The starting design was a nanobody modelled against a plasmid stabilization system protein from Cytophagales.

Target sequence: MNLIWEPDAKEDVRLIYAQLYDHSPALADDWSDELEKKVTTLLNFPEMGRLVPELQIRFIREVFVRRFRLVYQYQDNVVRVLAIRPMGRPLGKI

Starting binder sequence: EVQLVESGGGVVQPGRSLRLSCAASGFLIFVFDMSWVRQAPGKGLEWIGDIYSGGSTEYNPSLKSLVTISRDDSTNTLYLQMNSLRAEDTAIYYCAKRGLVDPDTFDLWGKGTLVTVSS

Co-folded model of the target and the binder:
Amino acid sequence: MNLIWEPDAKEDVRLIYAQLYDHSPALADDWSDELEKKVTTLLNFPEMGRLVPELQIRFIREVFVRRFRLVYQYQDNVVRVLAIRPMGRPLGKI
Amino acid sequence: EVQLVESGGGVVQPGRSLRLSCAASGFLIFVFDMSWVRQAPGKGLEWIGDIYSGGSTEYNPSLKSLVTISRDDSTNTLYLQMNSLRAEDTAIYYCAKRGLVDPDTFDLWGKGTLVTVSS
């Protein structure tokens, strides 16, 4: 099983962590820990995320880390993280 | 738990190469600037180099030709490649995480891995 972080997804993580840190370092660290664990779990169970309805043809799935959506593609034994987005909003361009 | 764990140390002959690993858990290494630092017996800490969150590197000028730092974001692992090892490279090698707000601070250290260069 291979993991790939798209550059935009890495930037999403950096920005979210910085925003959370500015509010509370403890919340940022809790989120960072949960994110790392979720990615580890995802590599063992890559189909655990539900297919995103408007993107099903691209095999795009999501799992949740607190109040954020981790948006990924699973195809050909590769988990590709595409974006991290807030819950409760449309996904936007991926 | 949040930690850094170095591995790959041991006894190696002079002139050989060695690659050290640093596995991170509890955070993603591409968010932070990361460093390698070493301490020879009876000496102070010597900075080896940095890899910045964006992926670029900077090295101690005295070691620049002998070392390469790399990062595998998919395995959350930092690496130190060392070439043409000499007896003076005998040291405990540490990886460390720099602070987000103040990158001149180190807010997490590994326990280190011992490299002994001996004939």

All structures and outcomes here came from computation, so each verdict reflects a predicted interface and not a measured affinity.

The binder sat mainly against helical parts of the target. In CDR1, L28 rested on target W5, L35 and E36, F30 lay against W5, K10 and V13, and V31 and F32 met Y17. In CDR3, L100 touched target Y17 and Y21, and V101 also reached Y21. The binder's backbone made hydrogen bonds from G26 to target E36, and from F30 and S53 (CDR2) to target R14. In the framework, D73 formed a salt bridge with target K10, S74 touched target L3, and R71 lay near the similarly charged target R14.

Each trial was built on and compared with the best design so far, called the reference.

## Trial 1: L28F

The L28F variant, set against the starting design, was predicted to be a stronger binder. Phenylalanine kept leucine's contacts with target W5, L35 and E36 and also reached V39, while binder L100 gained contact with target A18. The larger ring probably filled this mostly hydrophobic space between strand and helix more completely. The variant became the reference.

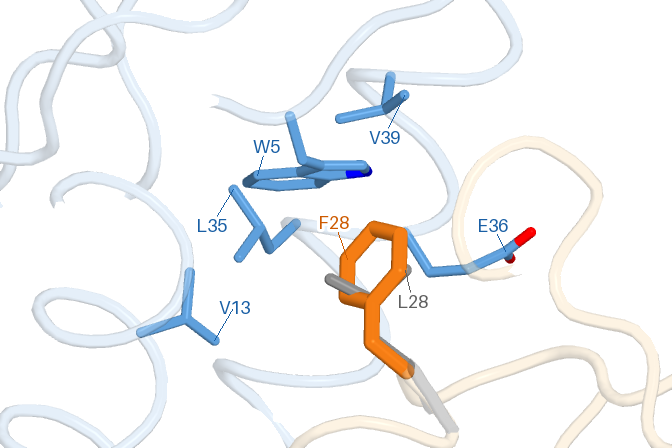
L28F, with the old side chain in gray, the new one in orange, and target W5, V13, L35, E36 and V39 in blue. Throughout, dashed lines are the polar contacts of just the one model drawn; the discussion ignores those that don't recur across predictions.

## Trial 2: V31F

With V31F, the binder was predicted to hold the target far less firmly. Valine had rested against target Y17, whereas the variant could not be placed reliably on the target. There may have been too little room for a ring at this CDR1 position, and V31 was kept.

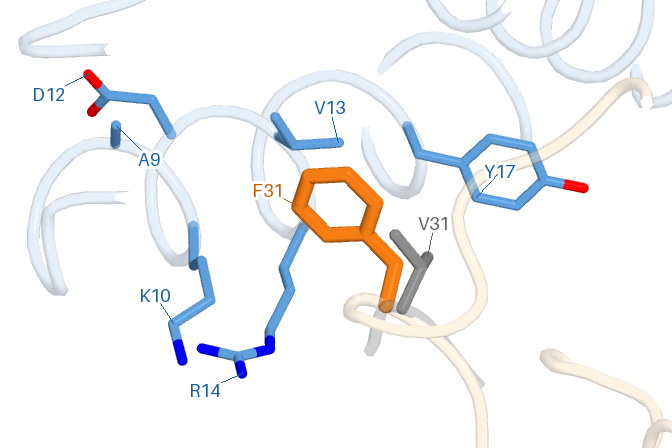
V31F laid onto the reference pose, near target K10, V13, R14 and Y17.

## Trial 3: G26H

Judged against the reference, G26H conferred essentially no change in predicted binding. The glycine backbone had hydrogen-bonded to target E36 and to the backbone of D33. Histidine kept the backbone bond to D33 and added packing and further hydrogen bonding there, but the E36 bond disappeared, as did the contact of binder L100 with target A18. Gains and losses may have cancelled, and G26 stayed.

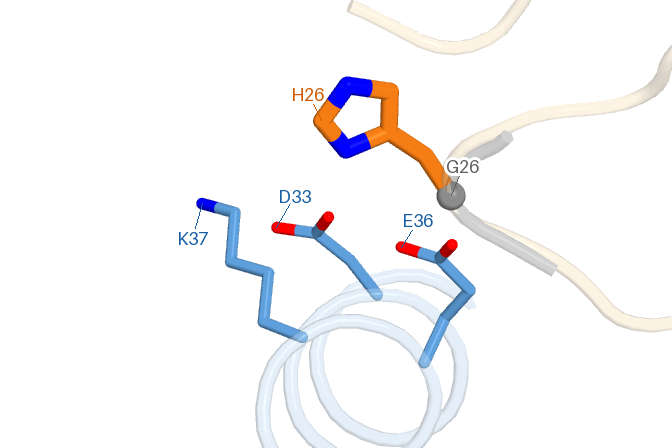
G26H beside target D33, E36 and K37.

## Trial 4: F30D

The F30D variant was a far weaker binder than the reference in the prediction. The ring had lain against target W5, V13 and K10, and with aspartate no dependable binding mode emerged. A short, charged side chain is costly to remove from water and was probably a poor partner for this nonpolar surface. F30 was retained.

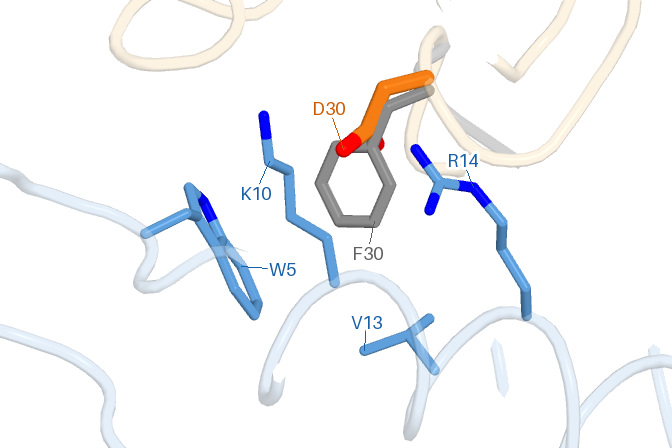
F30D superimposed on the reference pose, with target W5, K10, V13 and R14.

## Trial 5: G26K/F30W/G54I

The G26K/F30W/G54I variant, compared with the reference, was computed to bind far more weakly. Binder K26 touched target D33 but lost glycine's backbone hydrogen bonds and brought a positive charge near target K37. Binder W30 kept the contacts of phenylalanine, and I54 in CDR2 only grazed target R14, as glycine had. Elsewhere, binder S53 gained a hydrogen bond to R14, and F28 lost touch with target V39.

Charge repulsion and disturbed packing were plausible causes, but no substitution could be singled out, and none was kept.

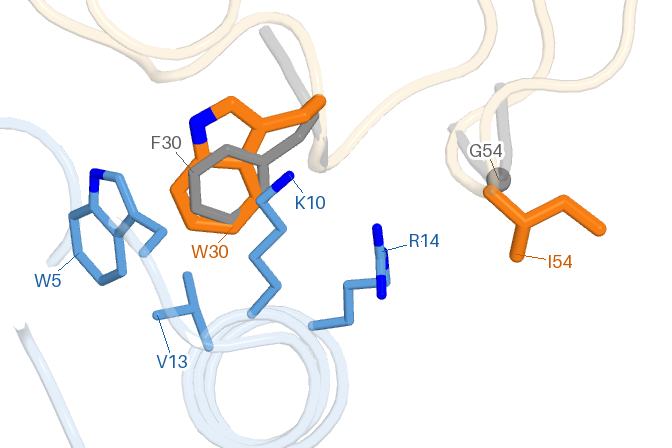
F30W and G54I with target W5, K10, V13 and R14.

## Trial 6: F30A

With F30A, the modelled hold on the target was far looser. Alanine removed the ring that had met target W5, K10 and V13, and the binder's placement became uncertain. Since alanine is uncharged, this suggested that losing the ring was enough to explain the earlier aspartate result too. The reference was unchanged.

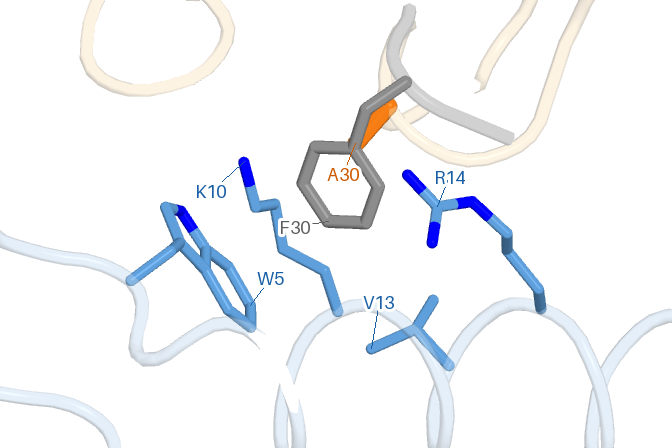
F30A laid onto the reference pose, facing target W5, K10, V13 and R14.

## Trial 7: F32L

Relative to the reference, F32L greatly diminished predicted binding. Phenylalanine at this CDR1 position had leaned on target Y17, and the leucine variant yielded no trustworthy complex. Leucine is also hydrophobic, so the size or flat face of the ring seemed to matter beside the tyrosine. F32 stayed.

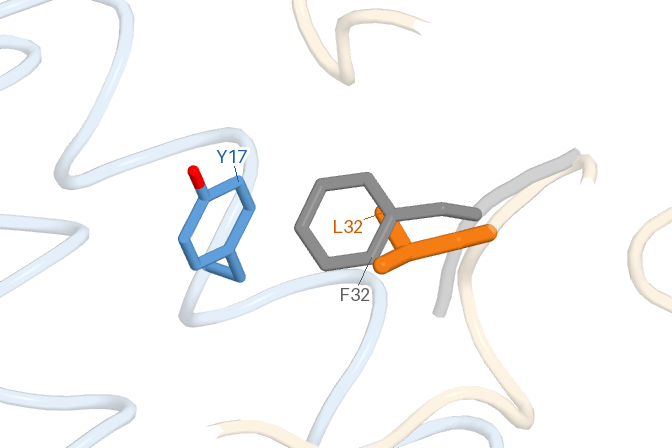
F32L overlaid on the reference pose, next to target Y17.

## Trial 8: F28V

The F28V variant was expected to be a much weaker binder than the reference. Phenylalanine had spanned target W5, L35, E36 and V39, while valine left the binder without a well-defined position. The order of phenylalanine, then leucine, then valine suggested that reach mattered here, with the short, branched valine unable to fill the space. F28 was kept.

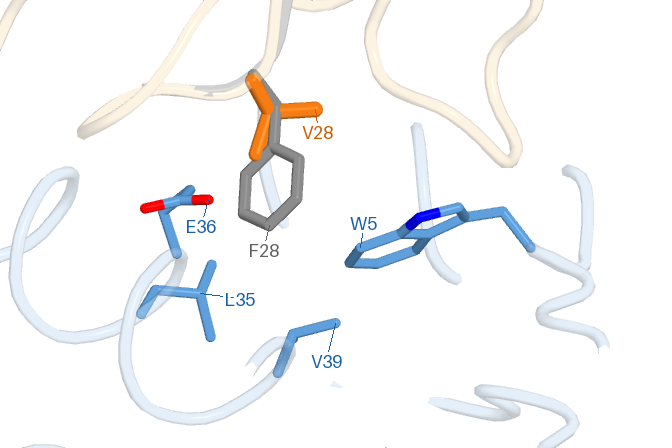
F28V laid onto the reference pose, among target W5, L35, E36 and V39.

## Trial 9: L100Y

The L100Y variant, set against the reference, was a stronger predicted binder. Leucine in CDR3 had touched target Y17, A18 and Y21, whereas tyrosine touched only Y17 and Y21. New partners therefore did not explain the gain, although an aromatic ring may have fitted the target's tyrosines better. The reference now carried L28F/L100Y.

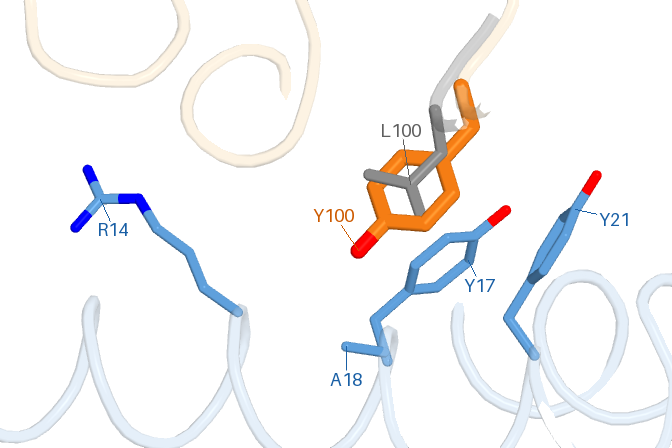
L100Y alongside target R14, Y17, A18 and Y21.

## Trial 10: F28R/F32A/Y100V

With F28R/F32A/Y100V, the binder was computed to grip the target far less firmly. It also sat differently. Binder R28 left the site around target W5 and L35 to lie against Y17 and S32, with a hydrogen bond to S32 and a salt bridge to D33. Binder A32 lost target Y17 and found no lasting partner, while V100 met target P7 in place of Y17 and Y21.

The new polar bonds apparently could not make up for the aromatic packing lost, and the set was dropped.

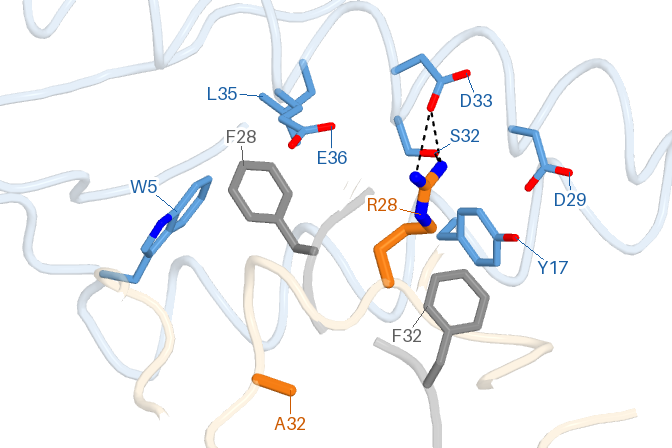
F28R and F32A with target residues including W5, Y17, S32 and D33.

## Trial 11: F30Y/S53I/Y100F

Judged against the reference, F30Y/S53I/Y100F conferred much poorer predicted binding. Binder F30 had contacted target W5, K10 and V13, the S53 backbone had bonded to R14, and Y100 had met Y17 and Y21. The new complex was too uncertain to show what replaced these contacts. Burying a hydroxyl at position 30 or adding bulk at 53 might have been costly, but neither could be separated from the hydroxyl lost at 100. The reference stood.

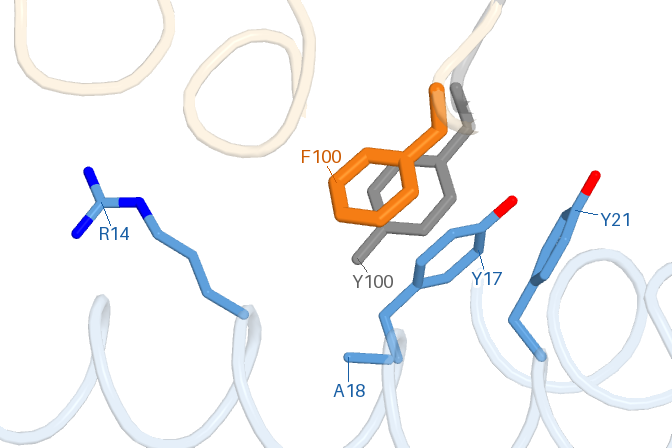
Y100F superimposed on the reference pose, with target R14, Y17, A18 and Y21.

## Trial 12: D102N

The D102N variant was about the same as the reference in predicted binding. Neither residue at this CDR3 position made a persistent contact with the target, which was probably why removing the negative charge mattered little. The substitution was not adopted from this trial.

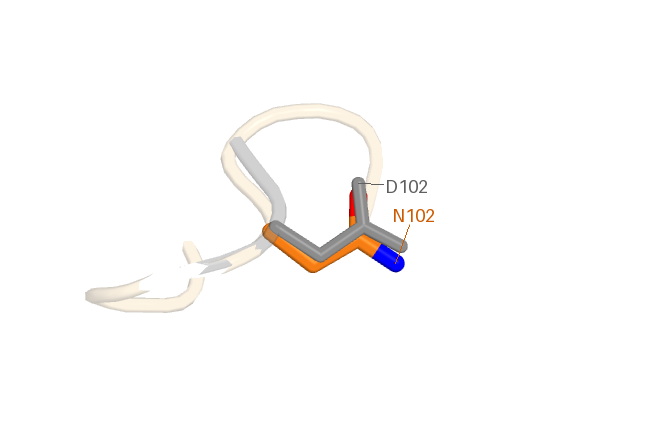
D102N, with no target residue close enough to be drawn.

## Trial 13: F28R/F30V/S53A

The F28R/F30V/S53A variant, set beside the reference, was modelled as a far weaker binder. It removed the rings on either side of target W5 and trimmed the serine whose backbone had bonded to target R14. No reliable arrangement with the target was found. Replacing either ring alone had already been damaging, so their loss was a likely cause, though the part played by S53A was unknown. None was carried forward.

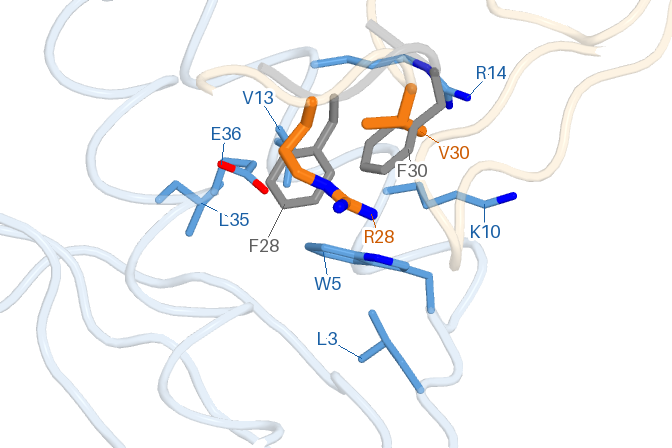
F28R and F30V laid onto the reference pose, near target W5, K10, V13, L35 and E36.

## Trial 14: G26M/F30Y/V101L

With G26M/F30Y/V101L, the binder was expected to hold the target much less tightly. In the reference, G26 had bonded to target D33 and E36, F30 had lain on W5, K10 and V13, and V101 had touched Y21. The variant's contacts could not be assigned with confidence. Sharing F30Y with trial 11 cast suspicion on the added hydroxyl, but that substitution was never tested alone. The reference was retained.

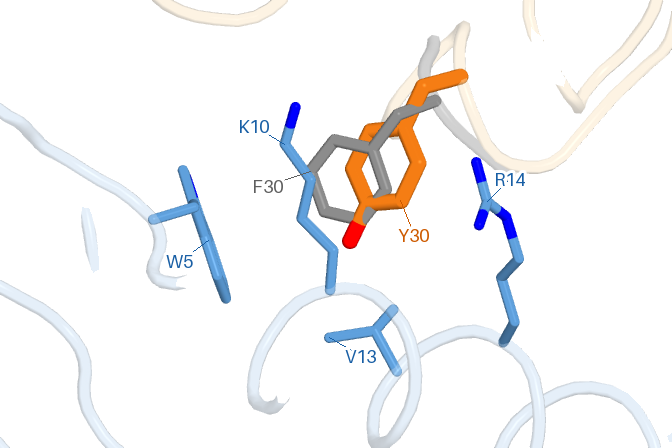
F30Y with target W5, K10, V13 and R14.

## Trial 15: S53P

Compared with the reference, S53P sharply reduced computed binding. Proline kept serine's backbone hydrogen bond to target R14 and even added packing against it, so the contacts did not explain the result. Its rigid ring may have strained the CDR2 loop. S53 was kept.

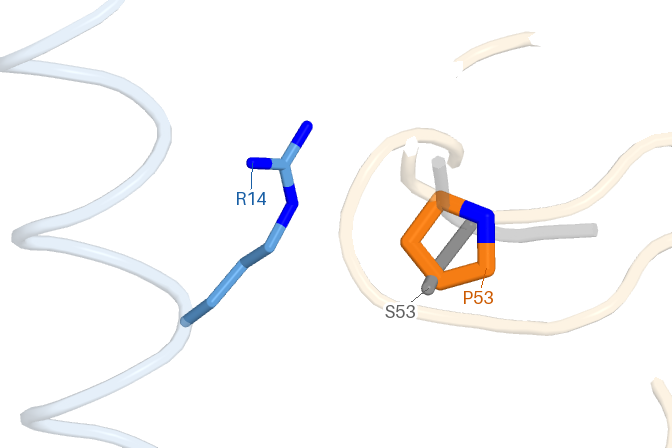
S53P beside target R14.

## Trial 16: S53D

The S53D variant was predicted to bind about as well as the reference. The backbone hydrogen bond to target R14 persisted, but no salt bridge formed despite the opposite charges. This position seemed to work through its backbone, which aspartate would constrain much less than proline. Serine remained in the reference.

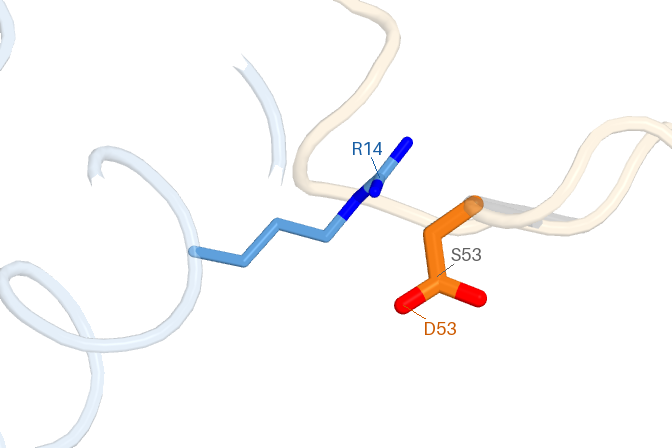
S53D next to target R14.

## Trial 17: F27L

The F27L variant, set against the reference, was a roughly equivalent binder in the prediction. Both side chains only brushed target S32 and E36. Unlike the other CDR1 phenylalanines, this ring apparently added little to the interface. The reference kept F27.

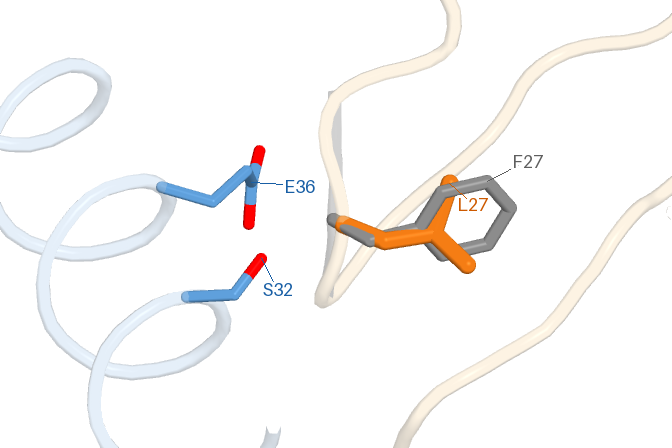
F27L near target S32 and E36.

## Trial 18: I29L/G99D/D102N

With I29L/G99D/D102N, the binder was predicted to hold the target more firmly. Position 29 in CDR1 and positions 99 and 102 in CDR3 had no sustained contact with the target before or after, so their contacts offered no explanation. An effect on loop shape was possible. D102N alone had been neutral, which pointed to I29L, G99D or the combination without distinguishing among them. All were carried forward.

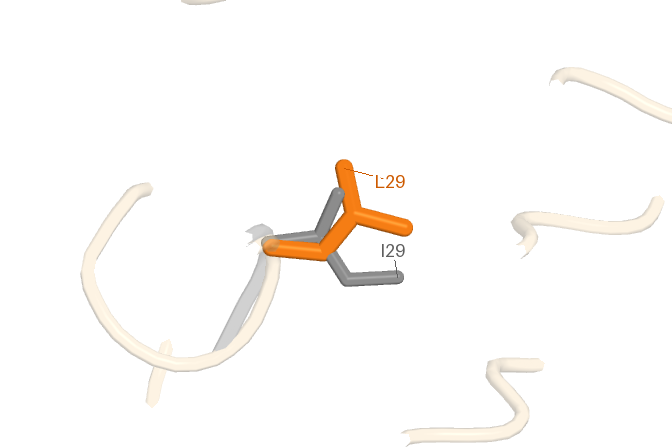
I29L, with no target residue near enough to be shown.

## The final design

The best design carried L28F/I29L/G99D/L100Y/D102N. It was predicted to bind far better than the starting design, and its interface was modelled with confidence.

Final binder sequence: EVQLVESGGGVVQPGRSLRLSCAASGFFLFVFDMSWVRQAPGKGLEWIGDIYSGGSTEYNPSLKSLVTISRDDSTNTLYLQMNSLRAEDTAIYYCAKRDYVNPDTFDLWGKGTLVTVSS

It preserved the original arrangement, with F28 reaching target V39 and Y100 lying across target Y17, A18 and Y21. In the framework, D73 kept its salt bridge to target K10, S74 hydrogen-bonded to the backbone of target L3, and E1 formed a salt bridge with target K37. Like charges lay close at binder E1 and target D33, and at binder R71 and target R14.

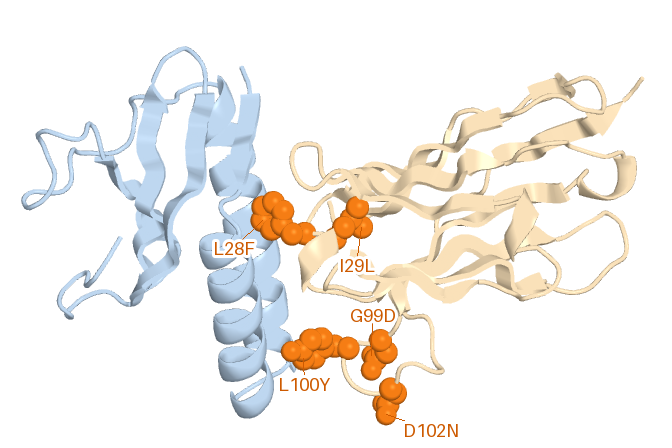
The whole final complex, with the target in pale blue, the binder in pale orange and the side chains that differ from the start as orange spheres.

## What this target wanted from a binder

The predictions favored aromatic side chains fitted to the target's nonpolar patches. These were phenylalanine at binder position 28 against target W5, L35 and V39, phenylalanine at 30 against W5, K10 and V13, phenylalanine at 32 against Y17, and tyrosine at 100 against Y17 and Y21. Around them, they favored the compact valine at 31 and accepted glycine or histidine at 26, phenylalanine or leucine at 27, and serine or aspartate at 53. Binder L29, D99 and N102 were favored as a set.

The predictions argued against small side chains at 28 or 30, aspartate at 30, leucine at 32, phenylalanine at 31 and proline at 53. Arginine at 28 and tyrosine or tryptophan at 30 were also suspect, though seen only alongside other substitutions. Overall, they favored preserving the close fit of the aromatic residues over adding polar contacts.